# Mutating a minibinder against a bacterial archease domain-containing protein

The target is a bacterial archease domain-containing protein.

Target sequence: MDKDNIDYKIIDHTADIGLEVYGKSKEELFLNAARGMFFLITDTQLIPARNKNRKYYTVNSNASNIEDLLVAWLSELLFIHATEFVIFDDYEIHSLTEQMIKSRAGAIKIKGSPYQVVREIKAITYHNLRIFQDRTGRWQANIVFDI

Starting binder sequence: MKSREAVRALVEDMRRVYRYIEEKVEDEDPKRAIRVYIRVFYYWEQKARGVLKRDRPKREIKELIREIDEVENLEEVREKYIELEEIFEEAAEN

Predicted starting complex, target first:
Amino acid sequence: MDKDNIDYKIIDHTADIGLEVYGKSKEELFLNAARGMFFLITDTQLIPARNKNRKYYTVNSNASNIEDLLVAWLSELLFIHATEFVIFDDYEIHSLTEQMIKSRAGAIKIKGSPYQVVREIKAITYHNLRIFQDRTGRWQANIVFDI
Amino acid sequence: MKSREAVRALVEDMRRVYRYIEEKVEDEDPKRAIRVYIRVFYYWEQKARGVLKRDRPKREIKELIREIDEVENLEEVREKYIELEEIFEEAAEN
Repeated sequence: MDKDNIDYKIIDHTADIGLEVYGKSKEELFLNAARGMFFLITDTQLIPARNKNRKYYTVNSNASNIEDLLVAWLSELLFIHATEFVIFDDYEIHSLTEQMIKSRAGAIKIKGSPYQVVREIKAITYHNLRIFQDRTGRWQANIVFDI
Repeated sequence: MKSREAVRALVEDMRRVYRYIEEKVEDEDPKRAIRVYIRVFYYWEQKARGVLKRDRPKREIKELIREIDEVENLEEVREKYIELEEIFEEAAEN
């Protein structure tokens, strides 16, 4: 901390947190966004285990563009997490266009699992959200969440 | 689906989800139910962005979002959900 001569001080914001997400394809980008979001929720990298008592959900979304679609899809996952008290750790994207995603996602109950909710995510925001290919041809998105 | 119909479908989804939380979560843990209602309230705001075209109902919903973080009991939750439903119903008629 610089104590000598400051004209202002940055106050920590507890209202948001962000991810920088990558993928070799749009599908991989979406999968990594979901994995990152649940990493923020649990502070744990979730790896699917074949013998877990997992429930599968159909998670489909539509939107007018790919950025809105990502928000819609993540919002569905977050909604199920909130209402069913589950953590998603297994994802299958069956179809992805600029306006539509059809997917299947597997989740485990939080109660009785080794995982804990360490951060509450309230919403996915549209703040500077863009999905684009970088100079190397890799897909990228920067996602800001309300906490 | 027409804008008017999309808003009404959203209201019906809201009522169904509210009833689900009321029936399945409140009985076990009312304090947890309040947190779930608050998080789901943000979900309805996100859904509204894809359905509502006018600025006024969007501003009204954002004001409710600021208020929902301050609720402390189920009665206050119900009041905010009634207000949200009223905003959607009015938007569907105009």

Every structure and outcome here reflects a computed view of the interface rather than a laboratory measurement.

## R49->E

The bottom line on R49->E is poorer predicted binding than the starting design. In binder helix 2, R49 rests against target Y126, whereas glutamate finds no lasting partner. The long arginine side chain probably covers the aromatic ring better. The starting design remains the incumbent, the best design so far.

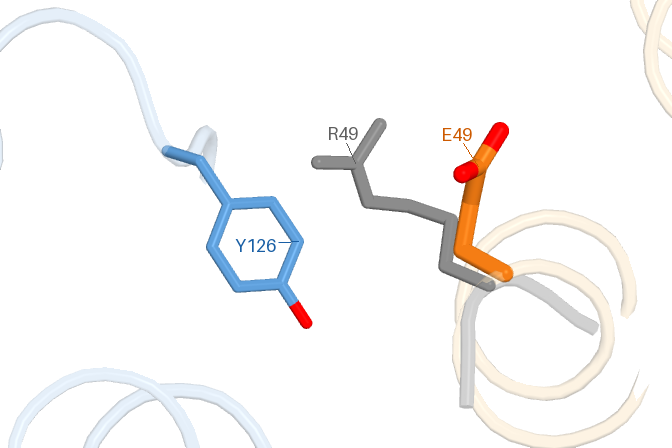
R49->E beside target Y126, with the old side chain gray, the new one orange and target residues blue. Throughout, dashed lines are the polar contacts of just the one model drawn; the text follows the consensus of the predictions, so the two can differ.

## R39->A

With R39->A on the binder, predicted binding rises above the incumbent's. R39, in helix 2, hydrogen-bonds to target H81 and lies against A82, while alanine only grazes target A82 and K122. Binder R35 and V36 gain packing against target E120 and A82, respectively, so removing bulk may let the helix settle better. The mutation is carried forward.

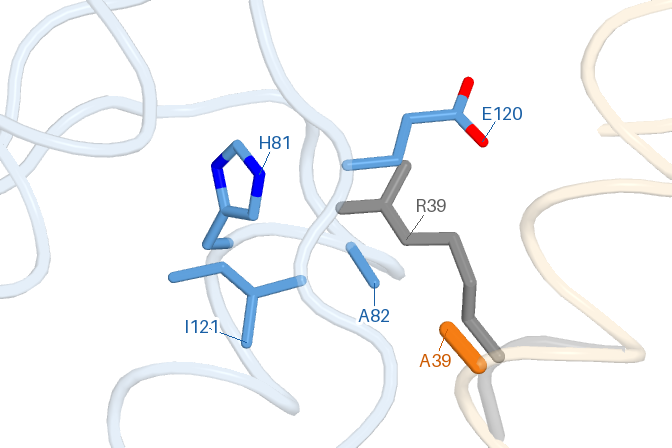
R39->A with target H81, A82, E120 and I121.

## Y42->R/G50->Q

Set against the incumbent, the Y42->R/G50->Q variant is predicted to bind far worse. In helix 2, Y42 lies against target K122 and A123, and G50 has no stable contact. The variant cannot be placed reliably on the target, and this comparison cannot separate the two mutations.

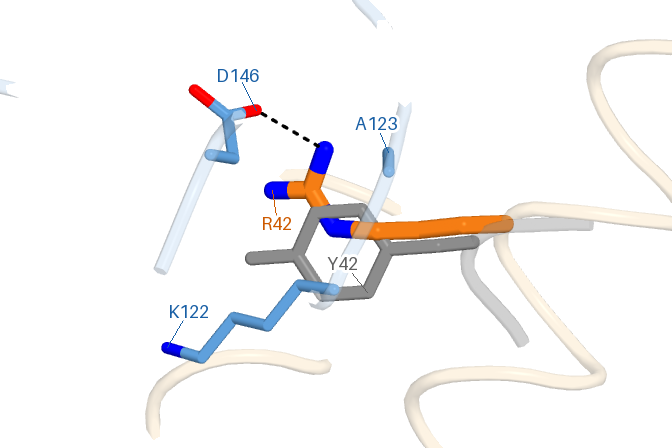
Y42->R with target K122, A123 and D146.

## V36->I/D69->E

The verdict on V36->I/D69->E is much poorer predicted binding. Binder V36, in helix 2, touches target A82 and T83, while D69, in helix 3, forms a salt bridge with target K122. Each mutation adds only one carbon, yet no dependable bound arrangement emerges.

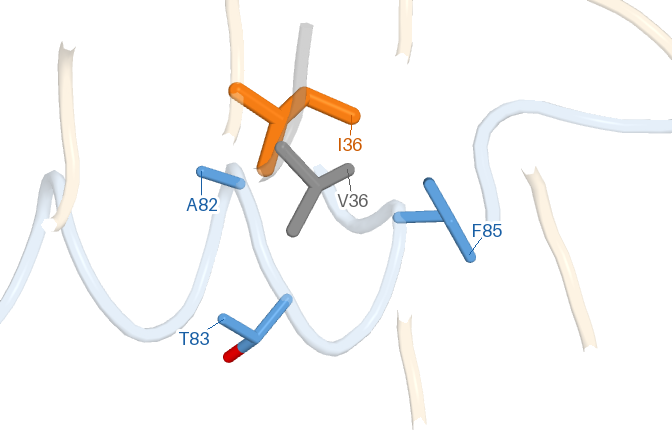
V36->I with target A82, T83 and F85.

## Q46->I/D69->Y

Q46->I/D69->Y on the binder sends predicted binding sharply down. Q46, in helix 2, meets target S75 and hydrogen-bonds to Y126. Isoleucine cannot make that bond, and tyrosine lacks the charge that pairs binder D69 with target K122. Either loss could matter, but the modelled complex is too uncertain to tell.

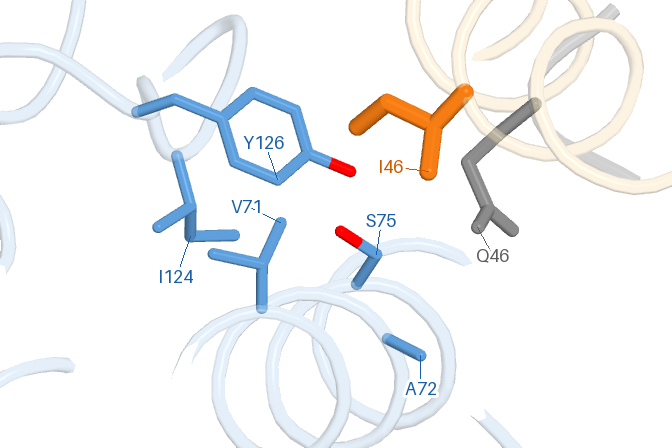
Q46->I with target V71, S75 and Y126.

## Y42->R

Compared with the incumbent, the Y42->R variant has far worse computed binding. This mutation alone is enough to leave the binder's placement unresolved. An aromatic ring plausibly suits target A123 and the hydrocarbon stem of K122 better than a flexible, positive side chain does.

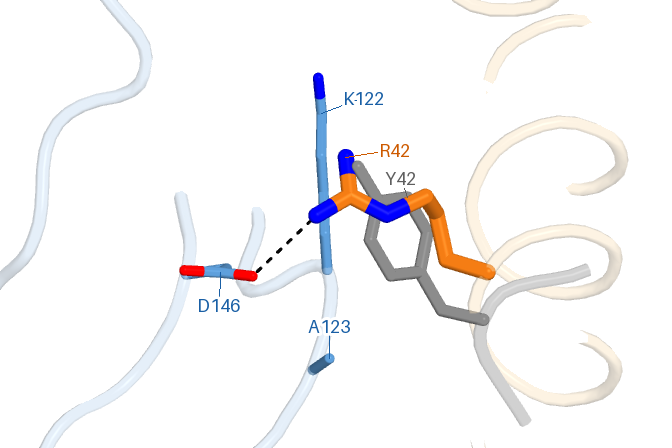
Y42->R with target K122, A123 and D146.

## I21->L

The bottom line on I21->L is essentially unaffected predicted binding. Unlike isoleucine, leucine reaches from helix 1 to target T83. Binder K24 gains a salt bridge with target E84 but approaches the target's positive K109, and binder V36 leaves target A82. These changes may cancel, and the incumbent stays.

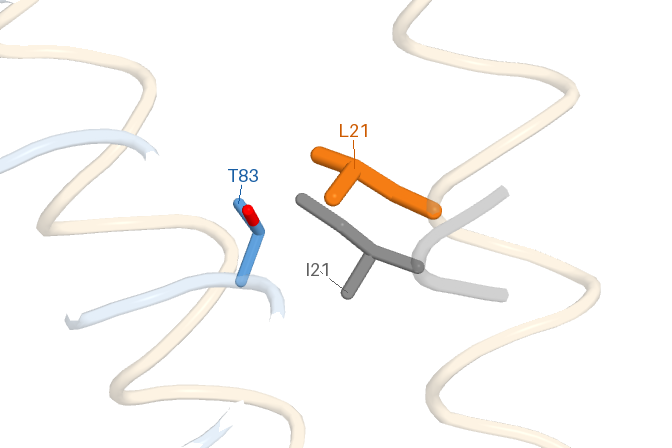
I21->L with target T83.

## V36->I/V40->I

With V36->I/V40->I on the binder, predicted binding goes down. Along helix 2, position 36 trades target A82 and T83 for F85, while position 40 keeps target F79 and adds T83. Binder I21 also reaches T83. The contacts do not explain the decline, but added packing evidently guarantees no improvement.

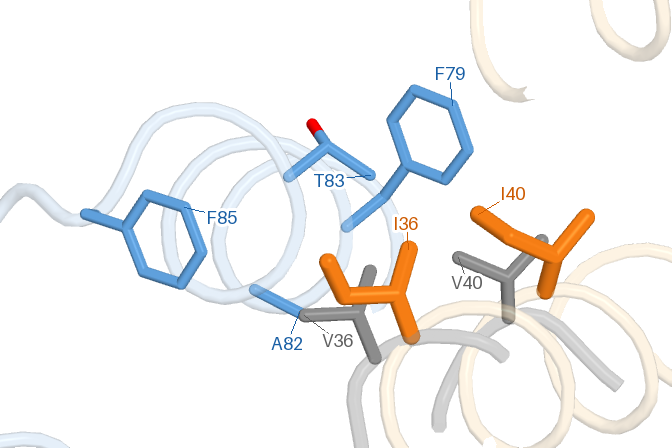
V36->I/V40->I with target F79, A82, T83 and F85.

## R32->Q/Q46->N

Against the incumbent, the R32->Q/Q46->N variant is judged far worse in modelled binding. Position 32, in helix 2, still touches target F85 but loses its hydrogen bond to the A82 backbone. The shorter N46 merely brushes its predecessor's partners, target S75 and Y126. Binder R35 and V36 also lose the packing gained with R39->A. Insufficient reach at either mutated site may be responsible.

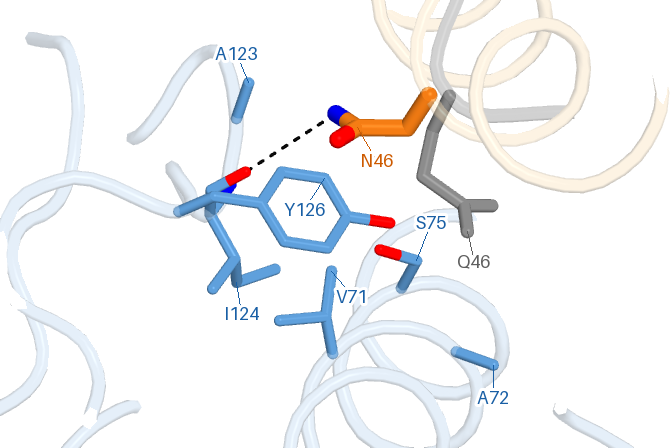
Q46->N with target V71, S75, I124 and Y126.

## D69->E

The verdict on D69->E is much poorer predicted binding. Glutamate retains the charge that pairs with target K122, yet the complex has no trustworthy geometry. The salt bridge may depend on aspartate's shorter reach. This mutation could account for the V36->I/D69->E result by itself.

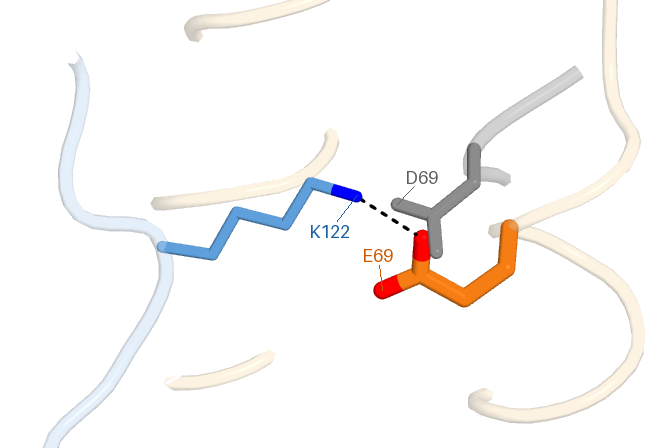
D69->E with target K122.

## R35->M/D69->V

R35->M/D69->V on the binder takes predicted binding far below the incumbent's. Binder R35, in helix 2, and D69 form salt bridges with target E120 and K122, respectively. Neutral replacements can sustain neither, which may explain why no convincing complex appears.

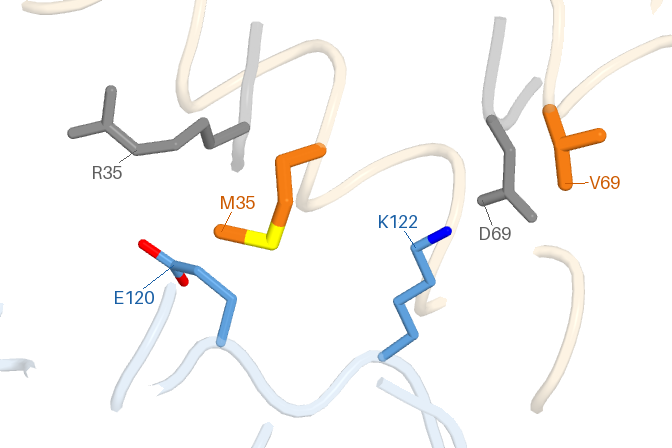
R35->M/D69->V with target E120 and K122.

## R32->K/K47->E

Weighed against the incumbent, the R32->K/K47->E variant is expected to bind far worse. In helix 2, R32 contacts target F85 and the A82 backbone, while K47 pairs with target E76. Reversing that charge could bring repulsion, though the new contacts are too uncertain to read and neither mutation is isolated.

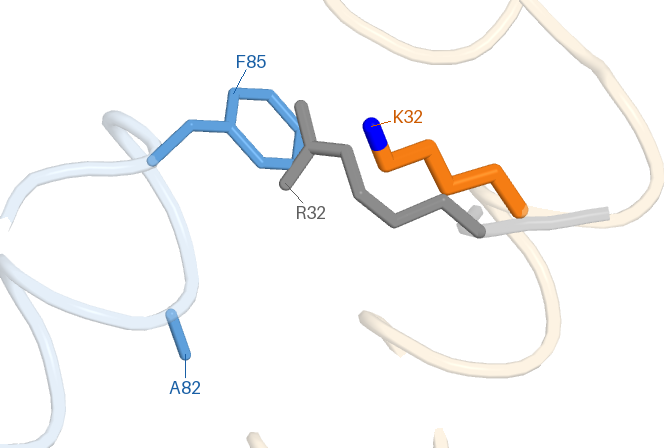
R32->K with target A82 and F85.

## E28->L/G50->Q

The bottom line on E28->L/G50->Q is improved predicted binding. Neither original residue holds a steady contact. Now L28, in a binder loop, lies against target F85, and Q50 hydrogen-bonds to target Y126 and the D68 backbone. Binder K24 gains a salt bridge with target E84, while binder R32, R35 and V36 give up some packing.

Nonpolar cover for the ring and new polar bonds could each help, and both mutations are carried forward. The earlier Y42->R/G50->Q result therefore probably owes more to Y42->R.

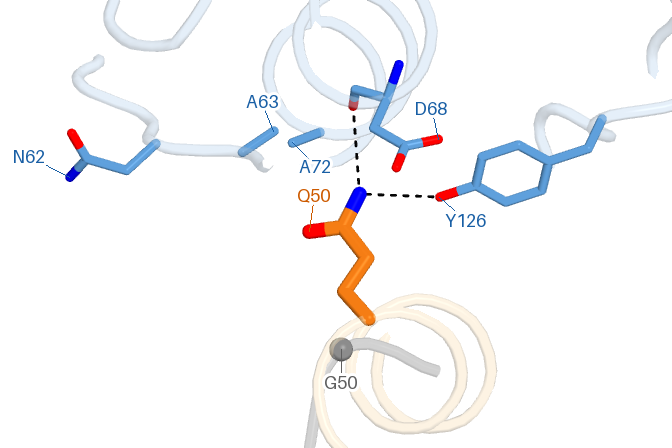
G50->Q with target D68, A72 and Y126.

## I21->H/Y43->F

With I21->H/Y43->F on the binder, predicted binding falls steeply. F43, in helix 2, keeps tyrosine's packing against target S75, E76 and F79 but lacks the hydroxyl that bonds to E76. Binder H21 newly touches target T83, and binder Y20 loses its hydrogen bond to target E84. Either missing bond may contribute.

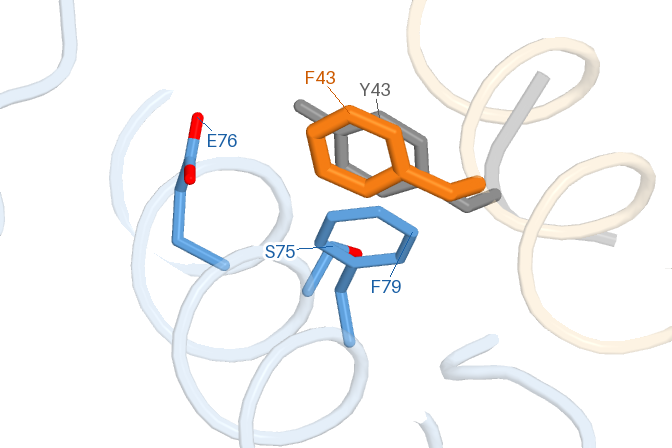
Y43->F with target S75, E76 and F79.

## Q46->M/A48->L

Set against the incumbent, the Q46->M/A48->L variant has better computed binding. In the incumbent, Q46 touches target V71 and S75, and it is binder Q50 that bonds to target Y126. Methionine keeps that packing and adds target A72, while Q50 also settles against Y126.

A long, flexible, nonpolar side chain seems to suit this patch, perhaps more than shorter asparagine or branched isoleucine. Binder position 48, also in helix 2, has no lasting target contact before or after, but may help indirectly. Both mutations are kept.

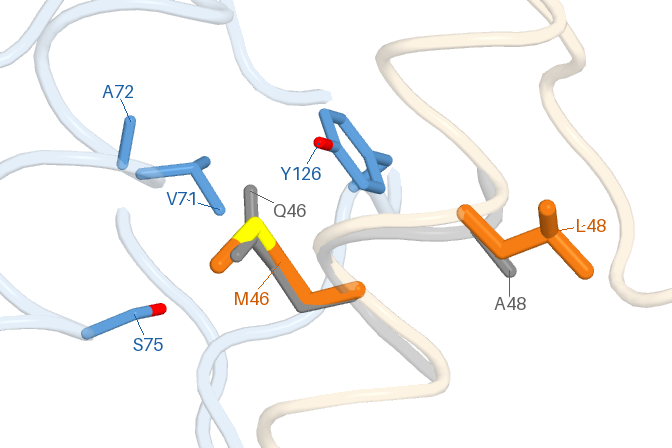
Q46->M/A48->L with target V71, A72, S75 and Y126.

## Y42->H/Y43->D

The verdict on Y42->H/Y43->D is much poorer predicted binding. Binder H42 preserves contact with target K122 and A123. Binder D43 still touches target F79 but loses tyrosine's other packing and its hydrogen bond, placing a negative charge near target E76. These costs plausibly outweigh new packing by binder R35 and I38.

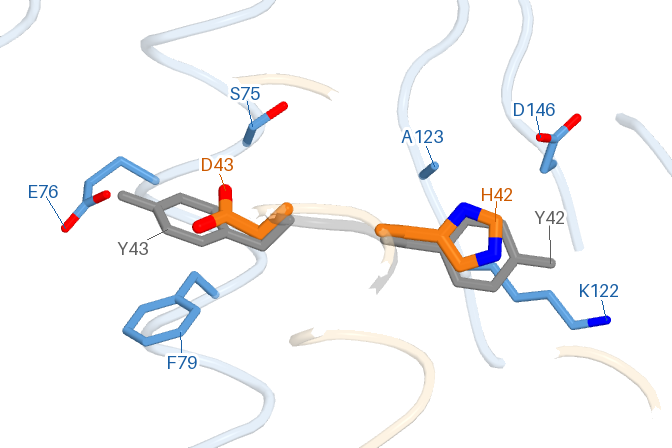
Y42->H/Y43->D with target E76, F79, K122 and A123.

## Y42->R

Y42->R on the current binder brings predicted binding down. Arginine keeps target A123 and forms a salt bridge with target D146, but loses the packing against K122. The new charge pair apparently cannot replace the ring. The penalty is smaller than before, perhaps because the mutations kept since then steady the interface.

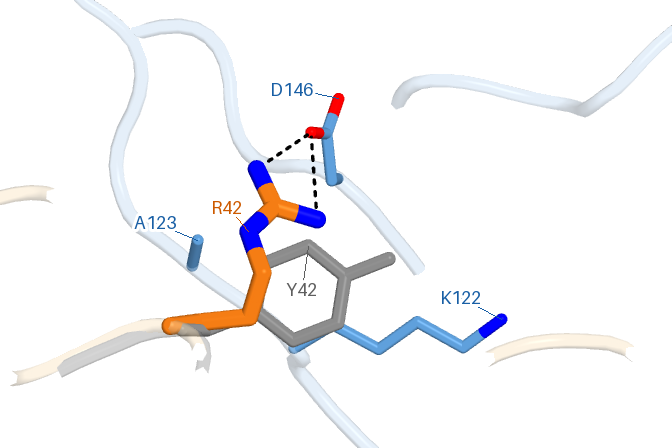
Y42->R with target K122, A123 and D146.

## Y42->W/D69->W

Compared with the incumbent, the Y42->W/D69->W variant is predicted to bind far worse. Binder W42 retains target K122 but loses A123, and binder W69 forfeits the salt bridge without finding another partner. Binder V17 and V40 also come off target F79, suggesting that the bulky rings shift the wider interface.

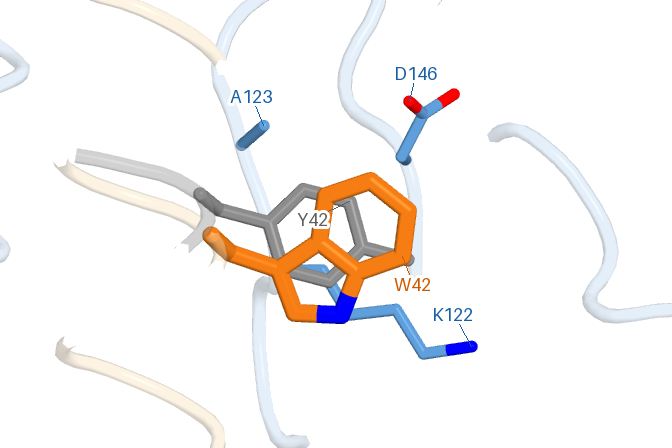
Y42->W with target K122, A123 and D146.

## The final design: E28->L/R39->A/Q46->M/A48->L/G50->Q

The last incumbent is the best design overall, with a confidently modelled interface and far better predicted binding than the start.

Final sequence: MKSREAVRALVEDMRRVYRYIEEKVEDLDPKRAIRVYIAVFYYWEMKLRQVLKRDRPKREIKELIREIDEVENLEEVREKYIELEEIFEEAAEN

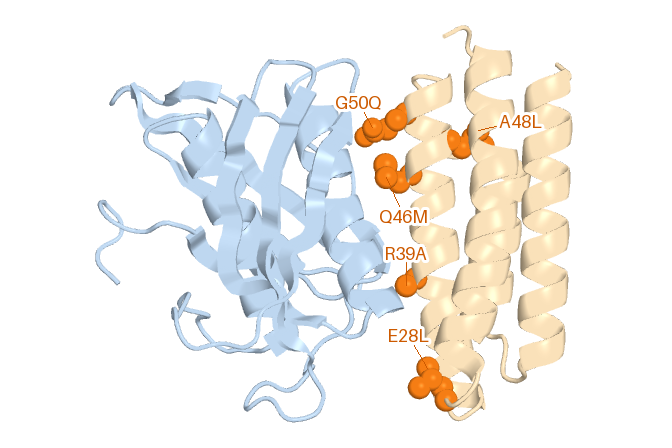
The final complex, with the target pale blue, the binder pale orange and side chains that differ from the start as orange spheres.

The predictions favor an interface carried mainly by binder helix 2, with tyrosine at 42 against target K122 and A123, and tyrosine at 43 against target S75, E76 and F79. Nonpolar binder residues add packing: V17 and V40 on target F79, L28 and V36 on target F85, and M46 on target V71, A72 and S75. Small alanine is preferred to arginine at binder position 39.

The favored polar contacts join binder R49 and Q50 to target Y126, Q50 to the target D68 backbone, and binder Y20 to target E84. Binder K24, R35, K47 and D69 complement the charges of target E84, E120, E76 and K122, respectively.

The predictions most directly disfavor arginine at binder position 42 and glutamate at 49 or 69, and every variant that replaces D69 fares far worse. With less certainty, because the mutations come in pairs, they also discourage acids facing target E76, removing the hydroxyl of binder Y43, shortening position 46, and enlarging the valines at 36 and 40 together.